Side-chain replacements in a nanobody against a STAS domain-containing protein

The target is a STAS domain-containing protein from Algiphilus sp., or possibly one domain of it.

Target sequence: MPVESDVTSASITLPADLHMGGIDSLRQTLVAHVEEQGPLTLDGGAVDRVSTAGLQLLVVFFRDRMLVERSTQWTRISDPLRDAVHWLGLADHLALSSHSPLPQS

Starting nanobody, numbered sequentially along the chain, as is the target: QVQLQESGGGLVQAGGSLRLSCAASEHLDDTDPTGWFRQAPGKEREFVAAILLLGGRTYYADSVKGRFTISRDNAKRTQYLQMSSLKPEDTAVYYCAATEIGGGGGGLGDGKYWGQGTQVTVSS

Structure prediction before any mutation:
Amino acid sequence: MPVESDVTSASITLPADLHMGGIDSLRQTLVAHVEEQGPLTLDGGAVDRVSTAGLQLLVVFFRDRMLVERSTQWTRISDPLRDAVHWLGLADHLALSSHSPLPQS
Amino acid sequence: QVQLQESGGGLVQAGGSLRLSCAASEHLDDTDPTGWFRQAPGKEREFVAAILLLGGRTYYADSVKGRFTISRDNAKRTQYLQMSSLKPEDTAVYYCAATEIGGGGGGLGDGKYWGQGTQVTVSS
Repeated sequence: MPVESDVTSASITLPADLHMGGIDSLRQTLVAHVEEQGPLTLDGGAVDRVSTAGLQLLVVFFRDRMLVERSTQWTRISDPLRDAVHWLGLADHLALSSHSPLPQS
Repeated sequence: QVQLQESGGGLVQAGGSLRLSCAASEHLDDTDPTGWFRQAPGKEREFVAAILLLGGRTYYADSVKGRFTISRDNAKRTQYLQMSSLKPEDTAVYYCAATEIGGGGGGLGDGKYWGQGTQVTVSS
């Protein structure tokens, strides 16, 4: 094979349901990507239902990625996801402080 | 209040080996991800190795892959960094680190607990 795959940012699209029905699938997806060496983007635009357990799983993912110093960034954040993150005080843990309700950054 | 204690540093010739140890001084939730960092004179602290929480996997900086091995002894609540094929470039203060679930923001250092450090010096 003369060409290795071109390295681009990998992307994860979060499912609509980060509640009981989607947690196992989310965990498996996150485990598969935690060691991704290139930049990683998360698309949270479809997220409709969020539980504390789903958010904690995302927090653990960001902490692992932060410890190994790999870039993880959001492309889209749905209103339900943004509200849940803000309500539970997890914005800093999920690299979402720049998406605060206030216009200041 | 959790304290981390590193030990095992010292002076070693290039090509040599050392094993560093890190123990918690009191109860720490052992499910938190833990790792080793180092800081060479005049440089920022940099990542070396970690045992990750998701999947329970080990991860290494490219500069140490194949030469360093991180491990954990759950019965002793101690983790180790086995360093082999040491180079003068590995000279640094080595710090054990842990992160807390719910700790600080996305900035490095804000959400980590650090030990006092142990000096490793590799002579050429």

All structures and binding changes below come from computational assessment of predicted interfaces, and none is measured.

1. The first step applies Leu52Val + Gly102Glu to the starting nanobody, the initial template. In CDR2, Leu52 rests against target Val34 and Asp64; in CDR3, the Gly102 backbone hydrogen-bonds to target His93. The variant is predicted to bind far worse and is discarded. No reliable complex emerges, so shortened reach at 52 and added charge at 102 remain only possible causes.

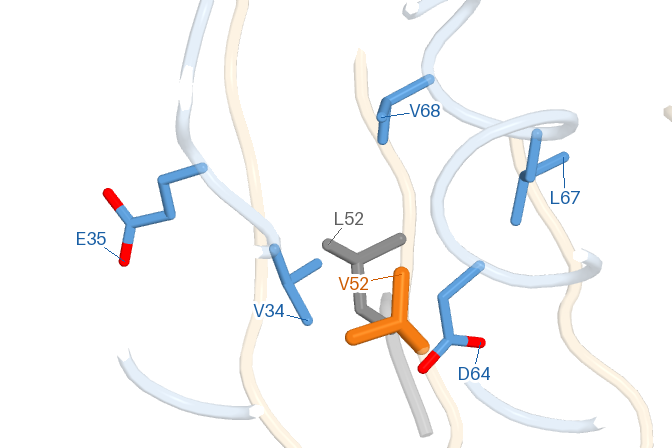
Leu52Val near target Val34, Asp64 and Leu67, with the old side chain gray, the new one orange and target residues blue. These views use one predicted model apiece and draw its polar contacts as dashes; the text goes by what most predictions agree on, which may be fewer bonds.

2. Next comes Tyr59Asn + Ile101Val + Gly107Asp + Lys112Leu. Tyr59 of CDR2 lies on target Val68 and hydrogen-bonds to Arg70, while CDR3 residues Ile101, Gly107 and Lys112 meet target Arg63, Met66 (faintly) and Leu67, respectively. Predicted binding weakens sharply, and the template stays. The binder's placement is too uncertain to implicate any one replacement.

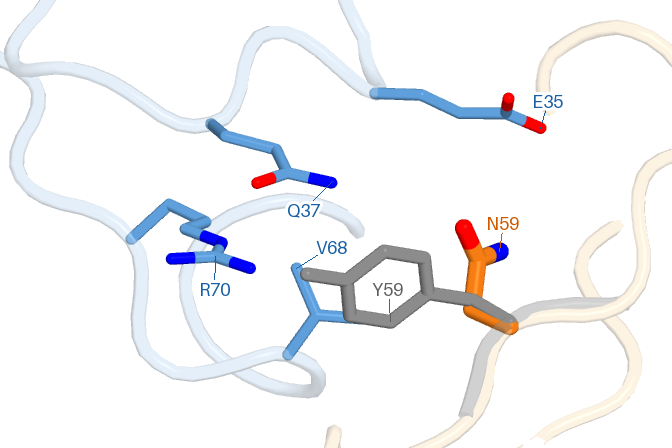
Tyr59Asn near target Val68 and Arg70, with the variant laid onto the earlier pose.

3. Gly106Tyr + Leu108Pro alters CDR3, where Gly106 grazes target Met66 and Asp92 and Leu108 has no lasting partner. The prediction is about level, leaving the template in place. Tyr106 reaches target Ala95 and binder Thr99 gains target Leu67, but binder Arg57 loses its packing on target Glu35 and binder Glu100 its backbone bond to target Arg63. Gains and losses may cancel.

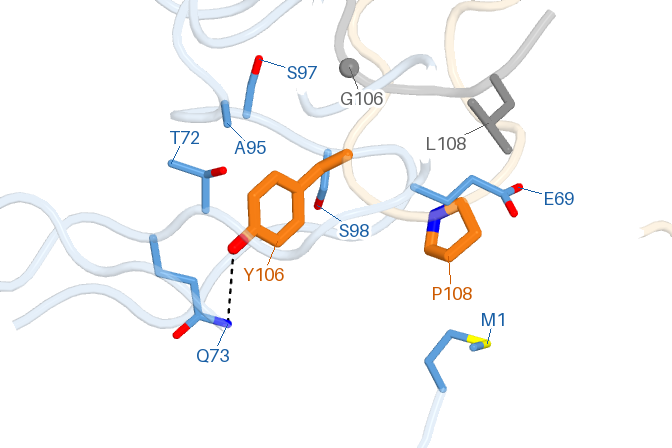
Gly106Tyr + Leu108Pro with target residues including Glu69, Thr72 and Ala95.

4. Thr99Val + Gly103Ser + Gly104Pro + Leu108Arg also falls within CDR3. Thr99 hydrogen-bonds to target Arg63 and the Gly103 backbone to target His93; the other two make no steady contact. Predicted binding is essentially unchanged, and the set is not kept. Val99 settles against target Met66 and Leu67, and the His93 bond passes to binder Ile101. Lost hydrogen bonds to Arg63 may offset the new nonpolar contact.

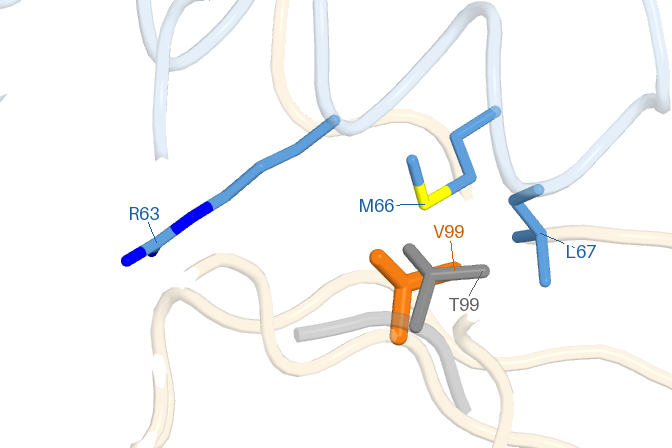
Thr99Val beside target Arg63, Met66 and Leu67, with the old binder laid onto the new pose.

5. In Gly105Ser + Leu108Phe, the outgoing CDR3 glycine only brushes target Asp92, and the leucine has no regular partner. The variant comes out even in the prediction, so the template stands. Neither new residue engages the target, suggesting that this stretch contributes little directly.

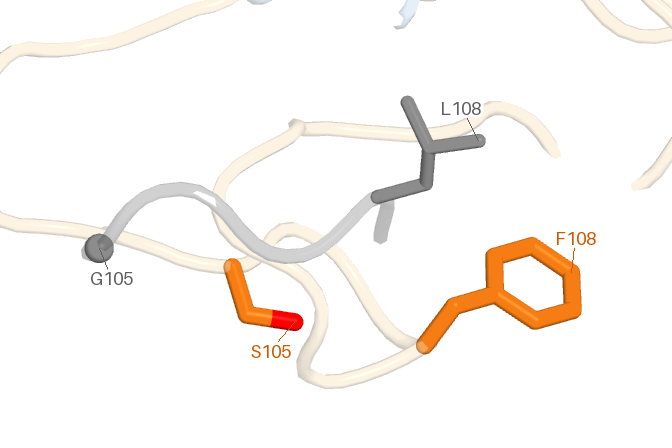
Leu108Phe + Gly105Ser, with the old binder laid onto the new pose and no target residue close enough to draw.

6. Thr99Val + Ile101Ala replaces two CDR3 neighbours of target Arg63, the first hydrogen-bonded to it and the second leaning on it. The pair is predicted to strengthen binding and becomes the template. Val99 keeps the backbone bond to Arg63 and packs against target Arg63, Met66 and Leu67, while the Ala101 backbone bonds to target His93. Exchanging a hydroxyl for a methyl plausibly suits this nonpolar helical patch. Valine brought no net gain in step 4, however, so its companions appear to matter.

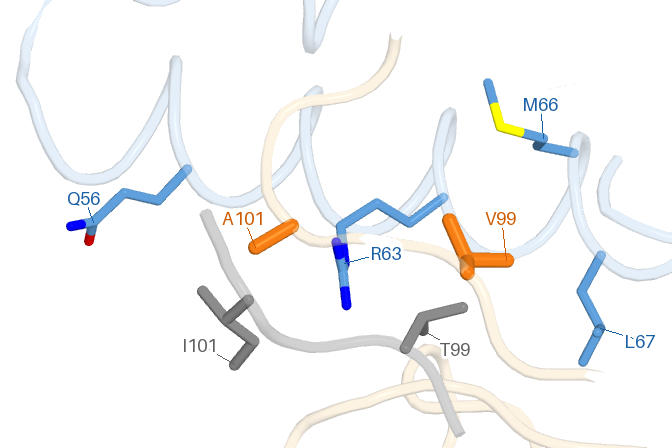
Thr99Val + Ile101Ala near target Gln56, Arg63, Met66 and Leu67.

7. Pro33Ile + Gly111Thr changes a CDR1 proline seated on target Arg63 and Leu67 and a CDR3 glycine that skims target Met66. It is predicted to bind worse and is dropped. Ile33 keeps the same partners and Thr111 has none, while hydrogen bonds from binder Glu100 to target Arg63 and from binder Lys112 to the target Met66 backbone disappear. Replacing proline and glycine may disturb the shapes of the loops.

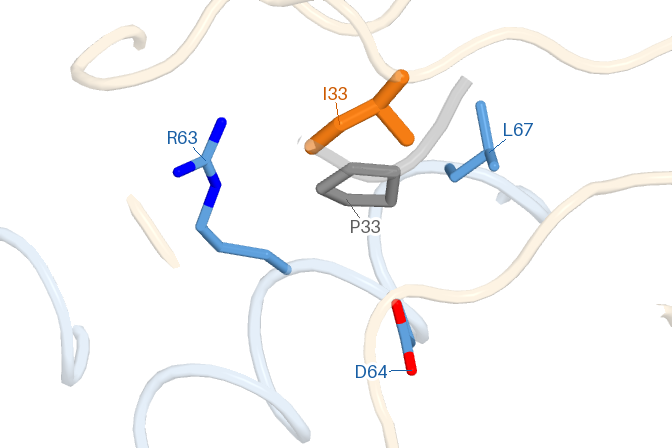
Pro33Ile against target Arg63, Asp64 and Leu67.

8. Asp32Tyr + Thr34Leu lies in CDR1, where Asp32 forms a salt bridge with target Arg63 and Thr34 lightly touches target Leu67. The variant comes out far ahead in the prediction and is the new template. Tyr32 lies against Arg63, Leu34 remains marginal, and binder Thr31 now packs on target Val60 and hydrogen-bonds to Arg63. The gain may reflect a better seating of CDR1 on the helix, outweighing the lost salt bridge.

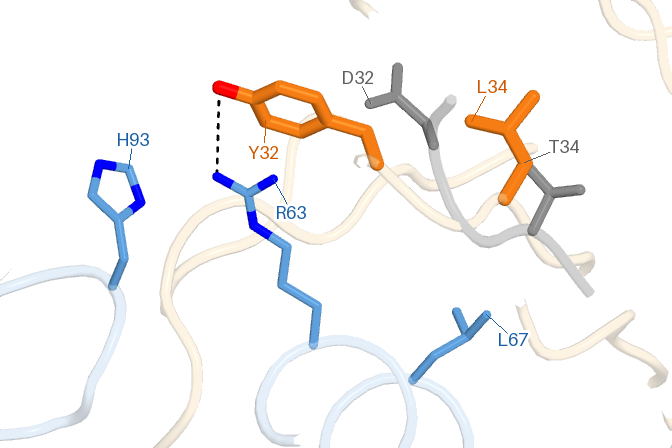
Asp32Tyr + Thr34Leu near target Arg63, Leu67 and His93.

9. The step Leu53Pro + Val99Thr involves CDR2 Leu53, which contacts target Val60 and bonds through its backbone to Asp64, and CDR3 Val99, which covers target Arg63, Met66 and Leu67. The prediction shows a large loss of binding, and the template is retained. No dependable pose is found. Since threonine at 99 was compatible with the starting complex, suspicion falls on proline, which cannot donate a backbone hydrogen bond.

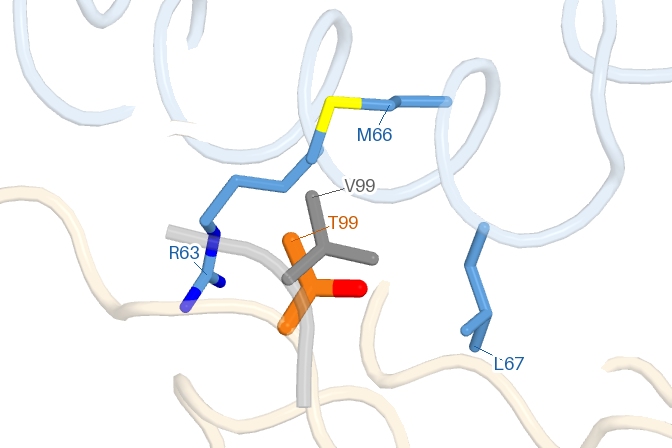
Val99Thr beside target Arg63, Met66 and Leu67.

10. Glu100Leu + Gly103Trp returns to CDR3. Glu100 makes backbone bonds to target Arg63 and His93 and rests on the latter; Gly103 just reaches target Met66 and Ala95. This pair is predicted to weaken binding and is set aside. Leu100 scarcely meets its former partners, and binder Val99 loses its bond to Arg63. Trp103 finds target His99, apparently too little compensation.

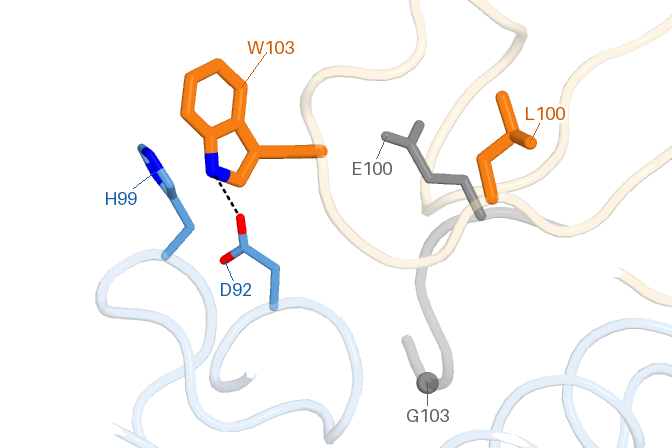
Glu100Leu + Gly103Trp near target Asp92 and His99, with the old binder laid onto the new pose.

11. Pro33Phe + Gly55Val enlarges the CDR1 residue on target Arg63 and Leu67 and a CDR2 residue at the edge of target Val31. The variant falls far behind in the prediction and is not adopted. With no trustworthy pose, crowding of the helix by phenylalanine is only a conjecture.

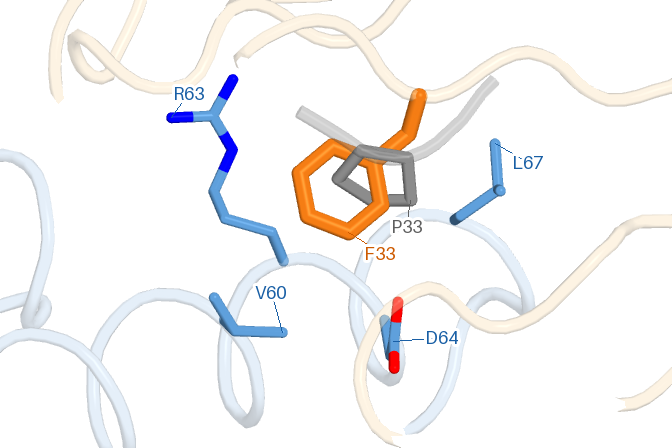
Pro33Phe near target Val60, Arg63, Asp64 and Leu67.

12. Pro33Ala + Leu53Ala + Tyr59Gln + Gly102Pro spans all three CDRs. Pro33 meets target Arg63 and Leu67, Leu53 target Val60 and Asp64, and Tyr59 target Glu35 and Val68; Gly102 bonds to the target His93 backbone. Binding is predicted to be worse, and the template holds. The pose shifts: Gln59 hydrogen-bonds to target Glu35 and Arg70, and Pro102 moves to target Gln56, Val59 and Val60. Both alanines lose packing and binder Thr31 loses its hold, which probably outweighs the new contacts.

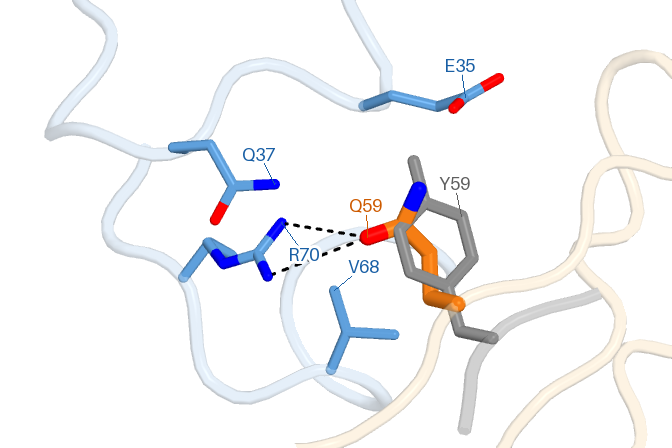
Tyr59Gln among target Glu35, Gln37, Val68 and Arg70.

13. Thr31Ser + Glu100Arg replaces a CDR1 residue that touches target Val60 and bonds to Arg63, and the CDR3 residue spanning target Arg63 and His93. The pair comes out behind in the prediction and is rejected. Both keep their backbone bonds, but Ser31 loses Val60 and its side-chain bond to Arg63, and Arg100 no longer packs on His93. The missing methyl group, or positive charge near Arg63, could be responsible.

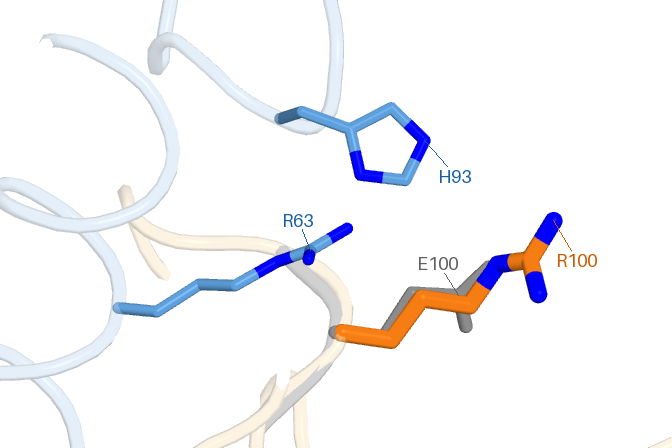
Glu100Arg near target Arg63 and His93.

14. Tyr32Ile + Leu34Lys revisits the CDR1 positions lying on target Arg63 and just beside Leu67. Predicted binding hardly moves, and the template remains. Both new residues make only faint contact. The gain in step 8 therefore seems to require neither tyrosine nor leucine specifically, and may owe more to removing the original residues.

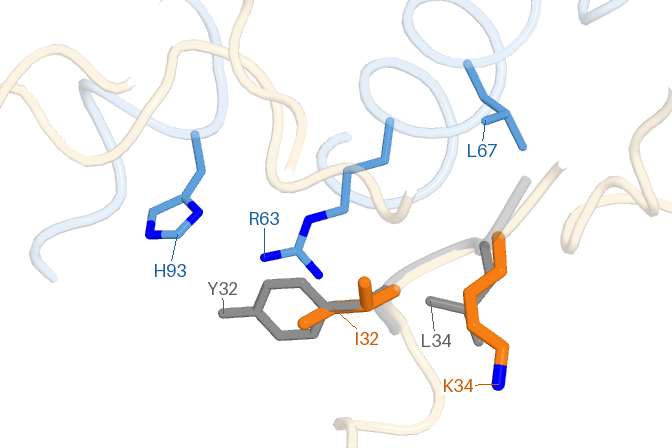
Tyr32Ile + Leu34Lys near target Arg63, Leu67 and His93.

15. Pro33Ala + Gly103Asn exchanges the proline on target Arg63 and Leu67 and the glycine bordering target Met66 and Ala95. The variant is predicted to bind worse and is not carried forward. Ala33 retains both partners and Asn103 packs on Met66, but binder Tyr32 and Val99 lose interactions with Arg63. As in step 7, proline may matter more for loop shape than for its own contacts.

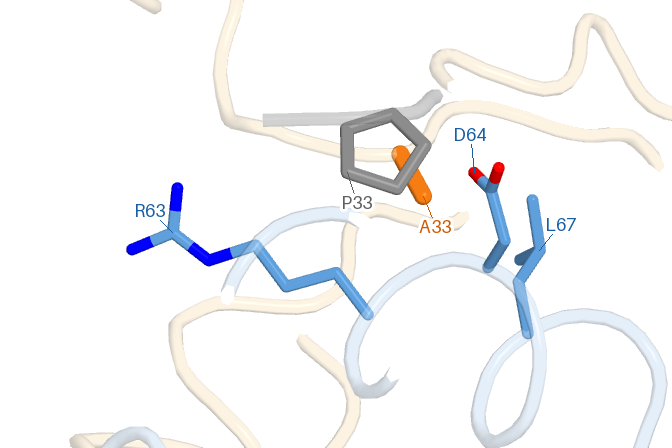
Pro33Ala beside target Arg63, Asp64 and Leu67.

16. In Gly55Thr + Gly102Val + Leu108Arg + Lys112Phe, Gly55 grazes target Val31, Gly102 bonds to the target His93 backbone, Leu108 has no steady partner and Lys112 brushes target Met66. The set is predicted to strengthen binding and becomes the template. Val102 nestles among target Phe62, Met66, His93 and Ala95, with a backbone bond to Asp92, and Phe112 covers target Met66 and Leu67. Thr55 stays peripheral and Arg108 unengaged. Added nonpolar burial around Met66 is the likeliest explanation, although no replacement is isolated.

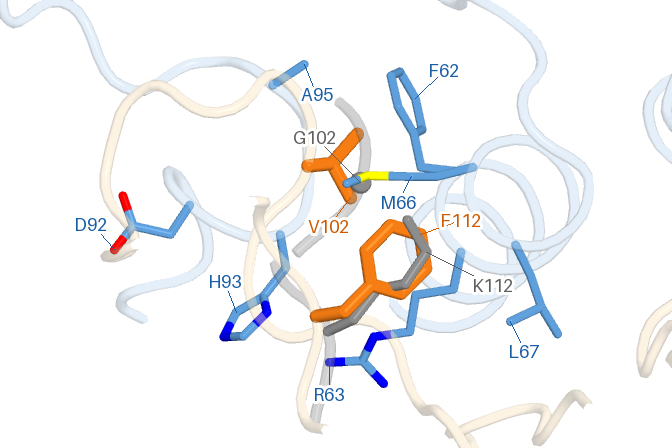
Gly102Val + Lys112Phe against target Phe62, Met66, Leu67, His93 and Ala95.

The best design combines steps 6, 8 and 16. It is predicted to bind far better than the starting nanobody, with a confidently modelled interface.

Final sequence: QVQLQESGGGLVQAGGSLRLSCAASEHLDDTYPLGWFRQAPGKEREFVAAILLLTGRTYYADSVKGRFTISRDNAKRTQYLQMSSLKPEDTAVYYCAAVEAVGGGGGRGDGFYWGQGTQVTVSS

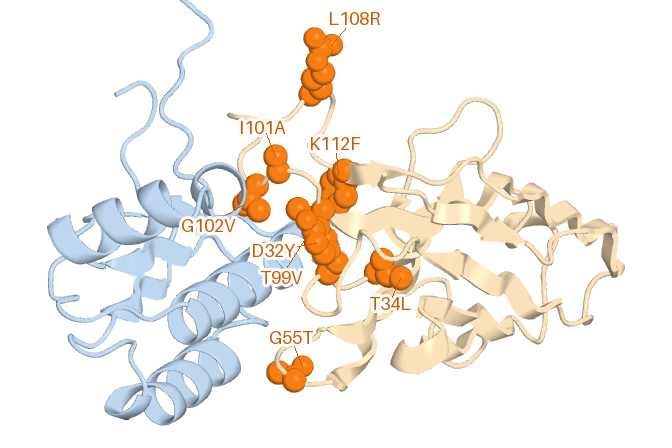
The final complex, with the target pale blue, the binder pale orange and side chains differing from the start as orange spheres.

The predictions favor a binder that covers the target helix from Val60 to Val68 with mostly nonpolar side chains. In CDR3, this means compact valines at 99 and 102 and phenylalanine at 112, gathered around target Met66. In CDR2, leucines at 52 to 54 cover target Leu30, Val34, Val60 and Phe61, with backbone bonds from 53 and 54 to Asp64. Binder Phe47 and Tyr59 rest on target Val68, and binder Arg57 pairs with target Glu35. Target Arg63 is well served by binder Thr31, Pro33 and an uncharged residue at 32, without a salt bridge.

The predictions disfavor every variant that replaces binder Pro33, Leu53 or Glu100, or shortens Leu52 or Tyr59, and also those with glutamate or proline at 102, though each of these changes comes with others. Replacements at binder positions 104 to 108 show no clear predicted benefit of their own.